User: The target is a cytidylyltransferase domain-containing protein from Escherichia coli.

Target sequence: MRTKIIAIIPARSGSKGLRNKNALMLIDKPLLAYTIEAALQSEMFEKVIVTTDSEQYGAIAESYGADFLLRPEELATDKASSFEFIKHALSIYTDYESFALLQPTSPFRDSTHIIEAVKLYQTLEKYQCVVSVTRSNKPSQIIRPLDDYSTLSFLTLIIVNIIETQ

Starting binder: MKYKYYVINLKGKTPPKKKIGPIILADIEIPKDKEDDEEFIREAAKRYAEELFKDFLDVEIAQ

Advisor: All structures and binding outcomes here are predictions, with no experiments behind them.

User: Does changing the binder's proline 22 to methionine and glutamate 29 to proline sacrifice binding strength?

Advisor: No, predicted strength improves, and this becomes the parent sequence. Strand residue Met22 keeps proline's contact with target Phe99 and adds Cys129, plausibly burying more nonpolar surface. Loop residue 29 still touches target Ser136. Neither change can be credited alone.

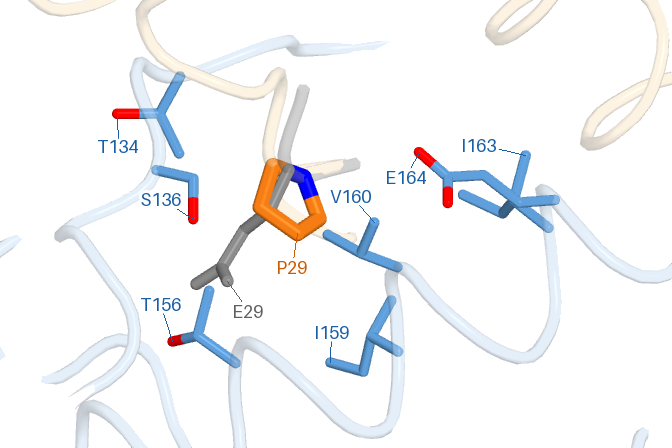
Glutamate 29 to proline, old side chain gray and new orange, with target residues including Thr134 and Ser136 in blue. These views use one predicted model apiece and draw its polar contacts as dashes; the text follows the consensus of the predictions, so the two can differ.

User: Are tyrosine 3 to arginine and lysine 32 to glutamate favourable?

Advisor: Yes, the pair is predicted favourable and carries forward. Strand residue Arg3 trades contact with target Thr134 for a hydrogen bond to His113. Where loop residue Lys32 only grazed target Lys138, Glu32 bonds to its backbone and also touches Pro139.

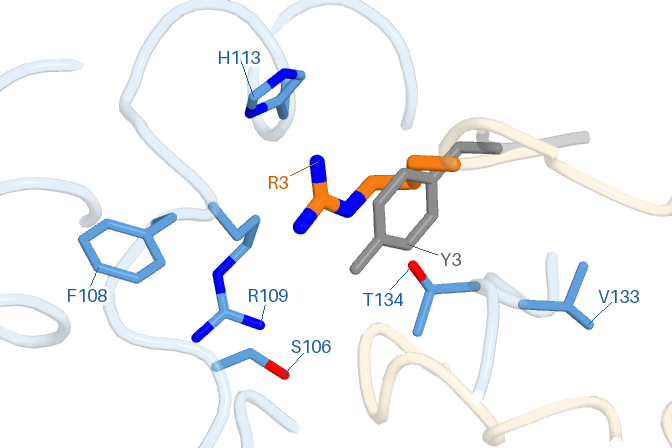
Tyrosine 3 to arginine, with target Arg109, His113 and Thr134.

User: Should I expect aspartate 33 to glutamate and arginine 47 to glutamate to boost binding?

Advisor: No, expect a decline. Loop residue 33 loses its hydrogen bonds to target Ser140, perhaps because glutamate overshoots, and helix residue 47 leaves target Ile162.

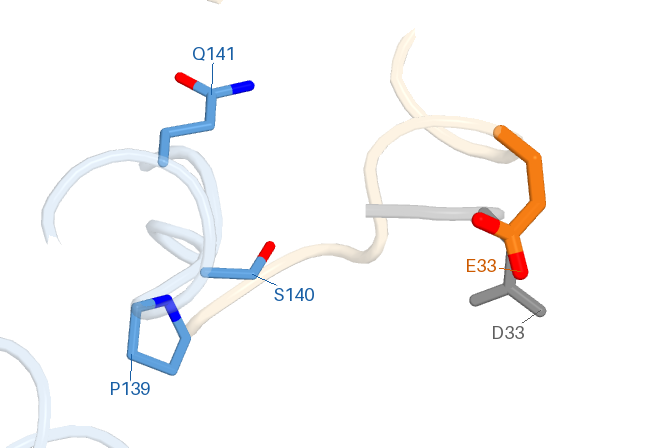
Aspartate 33 to glutamate, with target Pro139 and Ser140.

User: Is proline 16 to arginine bad news for binding?

Advisor: No, the prediction is neutral, and the parent sequence stays. Neither residue holds steady contact with the target from this loop.

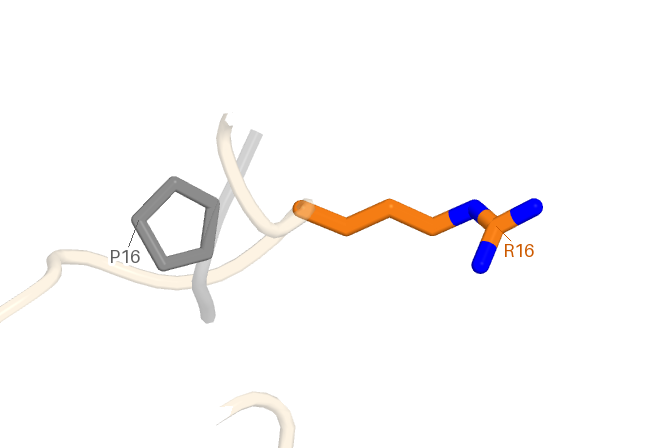
Proline 16 to arginine, with no target residue near enough to draw.

User: Do aspartate 27 to serine and proline 29 to methionine cost binding strength?

Advisor: Yes, predicted strength falls. Loop residue Asp27 hydrogen-bonds to target Ser106 and Ser132, whereas the shorter serine only skims the surface. Residue 29 swaps target Leu155 for Ile143.

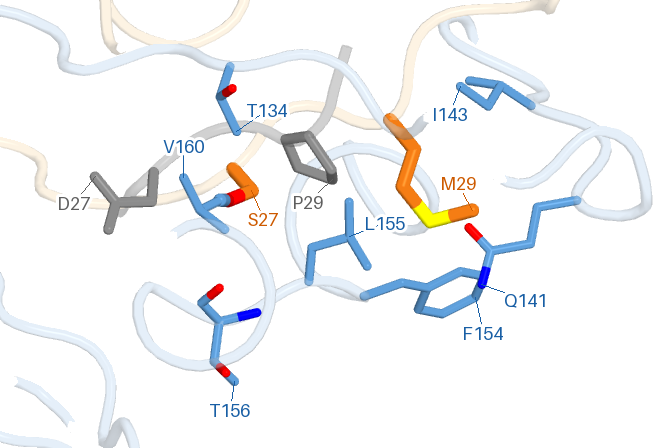
Aspartate 27 to serine and proline 29 to methionine, with target Thr134, Ile143 and Leu155.

User: Are arginine 3 to tyrosine and phenylalanine 40 to tyrosine favourable?

Advisor: No, they are predicted unfavourable. The reversal at position 3 removes the side-chain hydrogen bond to target His113. Helix residue 40 loses a patch including target Ile159, Ile162 and Ile163, which may not welcome a hydroxyl.

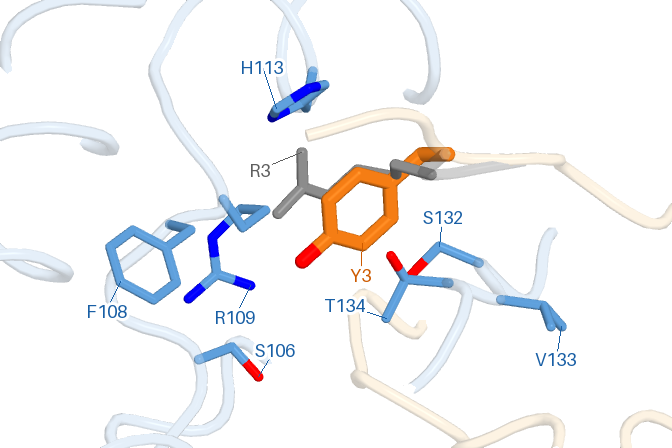
Arginine 3 to tyrosine, with target Arg109 and His113.

User: Should isoleucine 30 to aspartate boost binding?

Advisor: No, expect a large decline. Loop residue Ile30 rests against target Val133 and makes backbone hydrogen bonds with Thr134 and Ser136. Aspartate exchanges these for a salt bridge to target Arg135, and the binder shifts. The charge pair apparently cannot replace that anchoring.

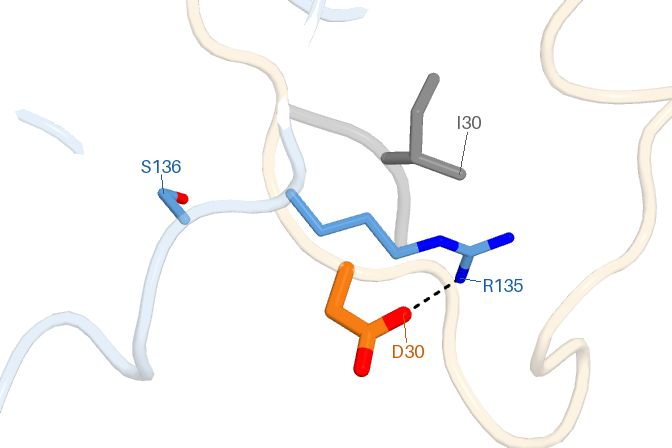
Isoleucine 30 to aspartate, with target Arg135 and Ser136.

User: Is glutamate 32 to aspartate bad news?

Advisor: Yes, predicted binding suffers. The shorter acid pairs with target Arg135 but abandons Lys138 and Pro139, while binder Asp33 loses target Ser140, suggesting the loop is drawn away.

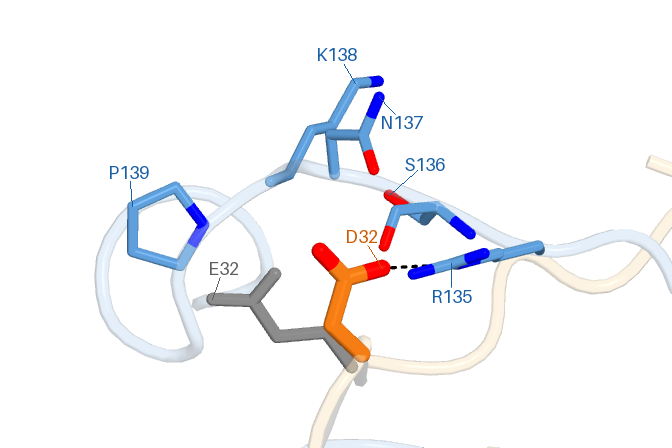
Glutamate 32 to aspartate, with target Arg135, Lys138 and Pro139.

User: Does alanine 44 to phenylalanine sacrifice strength?

Advisor: Yes, modelled strength drops. From the helix, the ring meets target Leu155, Ile158, Ile159 and Ile162, a patch alanine hardly reaches. But binder Asp27 and Asp33 lose hydrogen bonds to target Ser106 and Ser140, so the bulk may disturb the fit elsewhere.

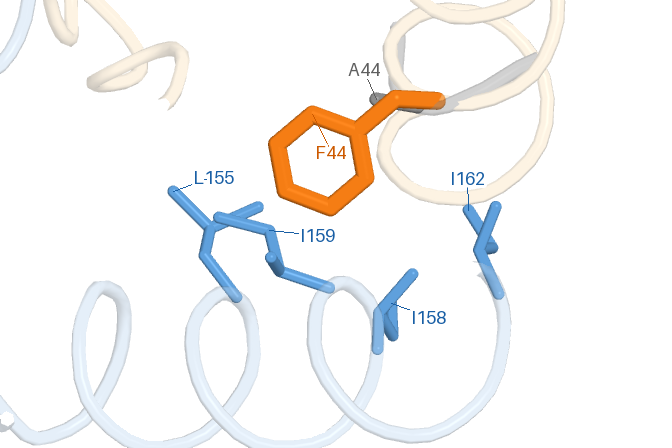
Alanine 44 to phenylalanine, with target Leu155, Ile158, Ile159 and Ile162.

User: Would glutamate 43 to proline with phenylalanine 56 to lysine be favourable?

Advisor: No, the prediction is unfavourable. Loop residue Phe56 nestles among target Ile86, Lys87, Leu90 and Phe99, a mostly hydrophobic site, while lysine touches only Phe83. Residue 43 loses target Ile162, and proline may also strain the binder's helix.

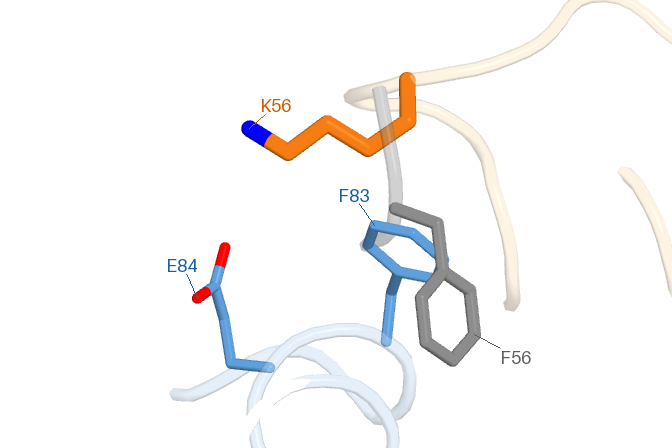
Phenylalanine 56 to lysine, with target Phe83 and Glu84.

User: Should I expect a boost from lysine 4 to tyrosine and tyrosine 48 to phenylalanine?

Advisor: No, expect a steep decline. Strand residue 4 keeps its backbone bond to target Val133, but helix residue 48 loses target Phe83, Leu101, Phe154, Leu155 and Ile158. The missing hydroxyl is a suspect, though this design does not isolate it.

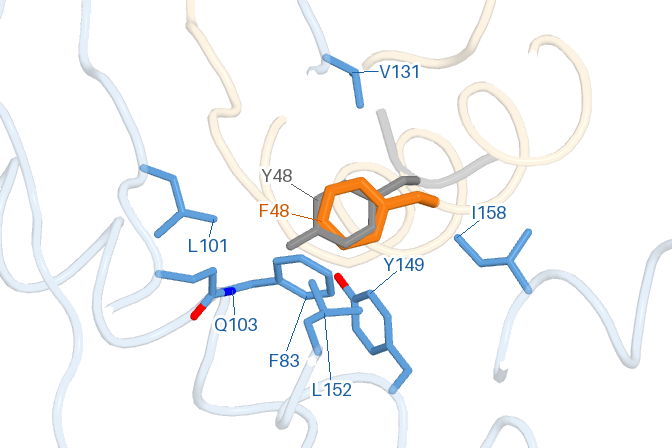
Tyrosine 48 to phenylalanine, with target Phe83, Leu101 and Gln103.

User: Are alanine 26 to glutamine and isoleucine 41 to phenylalanine bad news?

Advisor: Yes, computed binding suffers. Loop residue 26 still bonds to target Ser132, and helix residue 41 still touches target Val133. However, binder Asp27 and Ile28 lose hydrogen bonds to that serine, possibly through crowding.

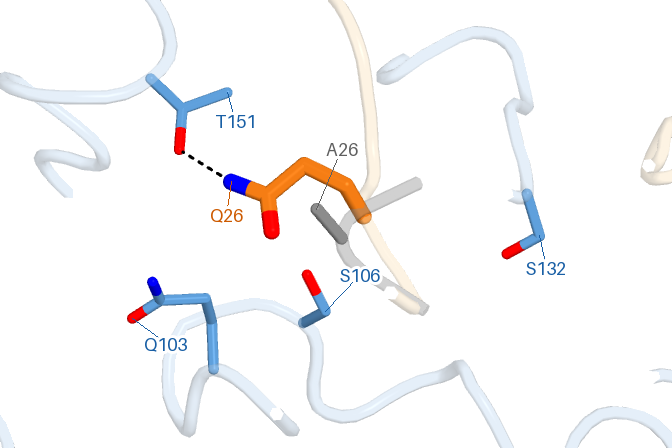
Alanine 26 to glutamine, with target Gln103, Ser106 and Ser132.

User: Do tyrosine 48 to phenylalanine and leucine 52 to tyrosine sacrifice strength?

Advisor: Yes, predicted strength is lost. Helix residue 52 moves from target Phe83 to Ser82, Ile86 and Leu101. Phe48 again loses tyrosine's packing, hinting that the hydroxyl helps seat the ring.

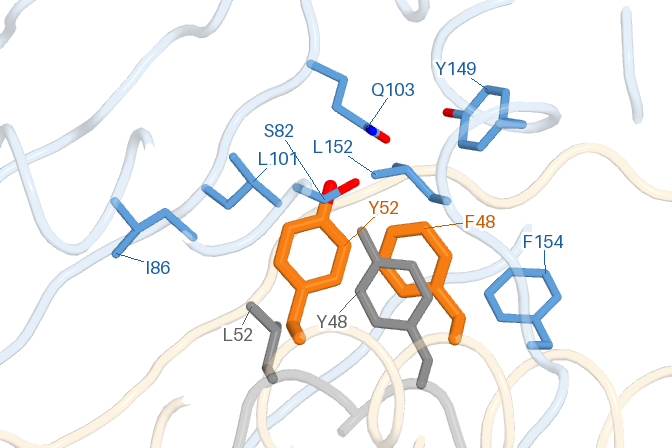
Tyrosine 48 to phenylalanine and leucine 52 to tyrosine, with target Ser82, Ile86 and Leu101.

User: Is proline 16 to glutamine favourable?

Advisor: Yes, it is predicted favourable and joins the parent sequence. Gln16 only brushes target Leu90, Ser91 and Thr94, but binder Pro15 gains target Lys87 and Leu90. Since arginine here is neutral, removing proline seems insufficient, and the contacts leave glutamine's advantage unclear.

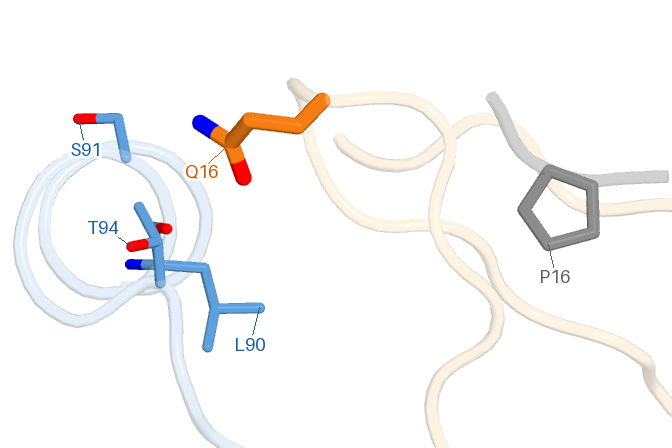
Proline 16 to glutamine, with target Leu90, Ser91 and Thr94.

User: Should I expect aspartate 55 to valine to boost binding?

Advisor: Yes, a boost is predicted, and valine stays. Aspartate has no stable contact from this helix position, whereas valine lies against target Phe83 and its backbone bonds to Lys87. A nonpolar group probably suits that ring and avoids repelling target Glu84.

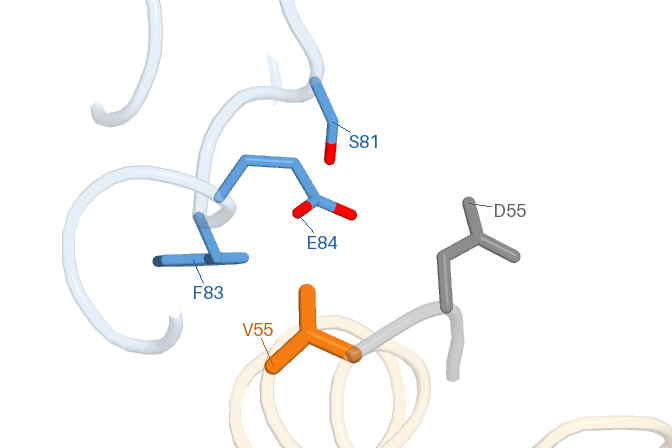
Aspartate 55 to valine, with target Phe83 and Glu84.

User: Is tyrosine 6 to leucine bad news?

Advisor: Yes, predicted binding suffers badly. This strand position keeps its backbone bond to target Val131 and its contact with Val133, even adding Ile162. Yet the binder shifts, losing hydrogen bonds to target Tyr127 and Ser132. The ring may help hold the binder in position.

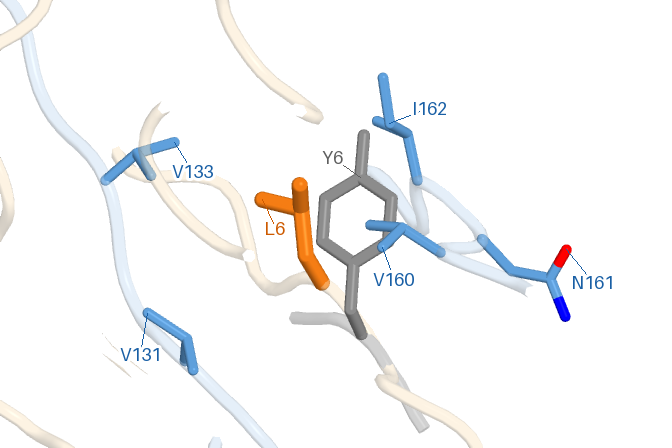
Tyrosine 6 to leucine, with target Val131, Val133 and Ile162.

User: Do methionine 1 to tyrosine and alanine 49 to serine cost strength?

Advisor: Yes, predicted strength falls sharply. The terminal methionine leans on target Thr134 and Arg135, while tyrosine makes only glancing contact. Helix residue 49 grazes target Cys129 and Val131 either way, though binder Ile8 and Met22 lose contacts along that strand. Either change could be responsible.

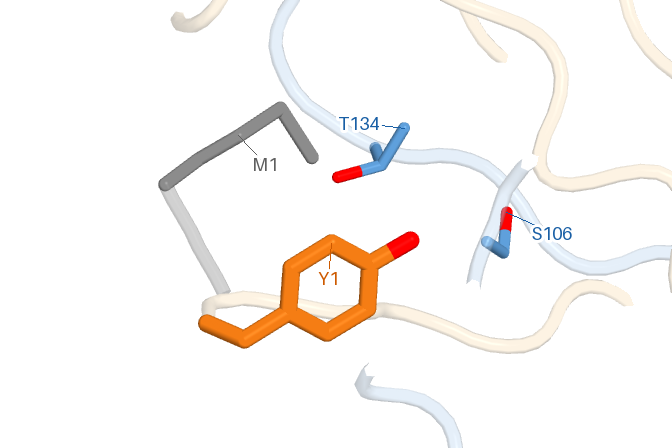
Methionine 1 to tyrosine, with target Ser106 and Thr134.

User: Are isoleucine 23 to leucine and glutamate 32 to aspartate favourable?

Advisor: They are predicted neutral and are not kept. Strand residue Leu23 preserves isoleucine's contacts with target Ile5, Ala100, Val118 and Tyr121. Asp32 again pairs with target Arg135, but Glu32 now has no steady contact to lose, which may explain the milder result.

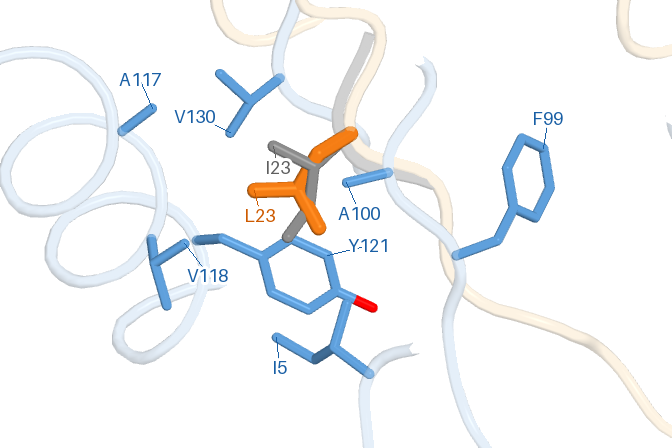
Isoleucine 23 to leucine, with target Ile5, Ala100, Val118 and Tyr121.

User: Are lysine 4 to glutamate and leucine 10 to alanine bad news?

Advisor: No, good news: predicted binding rises, and both are kept. Glu4 retains the backbone bond to target Val133 and adds a salt bridge to Arg135, which lysine cannot make. Loop residue 10 loses its backbone bond to target Tyr127. The charge pairing is a plausible cause, but is not isolated.

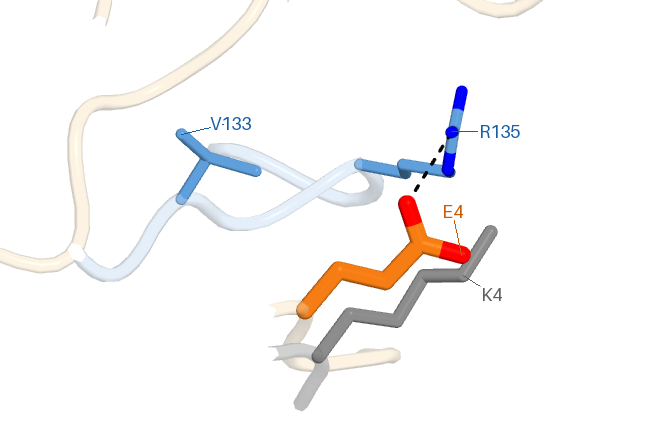
Lysine 4 to glutamate, with target Val133 and Arg135.

User: Which design is best overall?

Advisor: That last design, predicted to bind far better than the start: MKREYYVINAKGKTPQKKKIGMIILADIPIPEDKEDDEEFIREAAKRYAEELFKVFLDVEIAQ

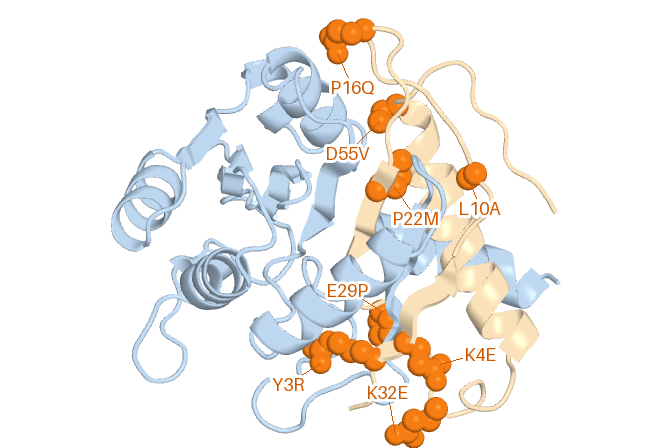
The final complex, target pale blue and binder pale orange, with side chains that differ from the start as orange spheres.

User: What does this target want from a binder?

Advisor: The predictions favour backbone pairing, with binder residues 4 to 8 and 21 to 30 running along target Cys129 to Thr134, and residues 21 to 25 also along Phe99 to Leu101. Hydrophobic side chains support this: Met22, isoleucine or leucine at 23, and Ile30. Toward target Phe83 to Leu90, they favour binder Tyr48, Leu52, Val55 and Phe56. Favoured designs also place Asp27 by target Ser106 and Ser132, Arg3 by target His113, and Glu4 by target Arg135, though these three are only varied alongside other changes.

The predictions argue against leucine in place of binder Tyr6, bulk at 44 and, less certainly, removing the Tyr48 hydroxyl. They also disfavour gaining a salt bridge to target Arg135 at the expense of existing packing and backbone bonds.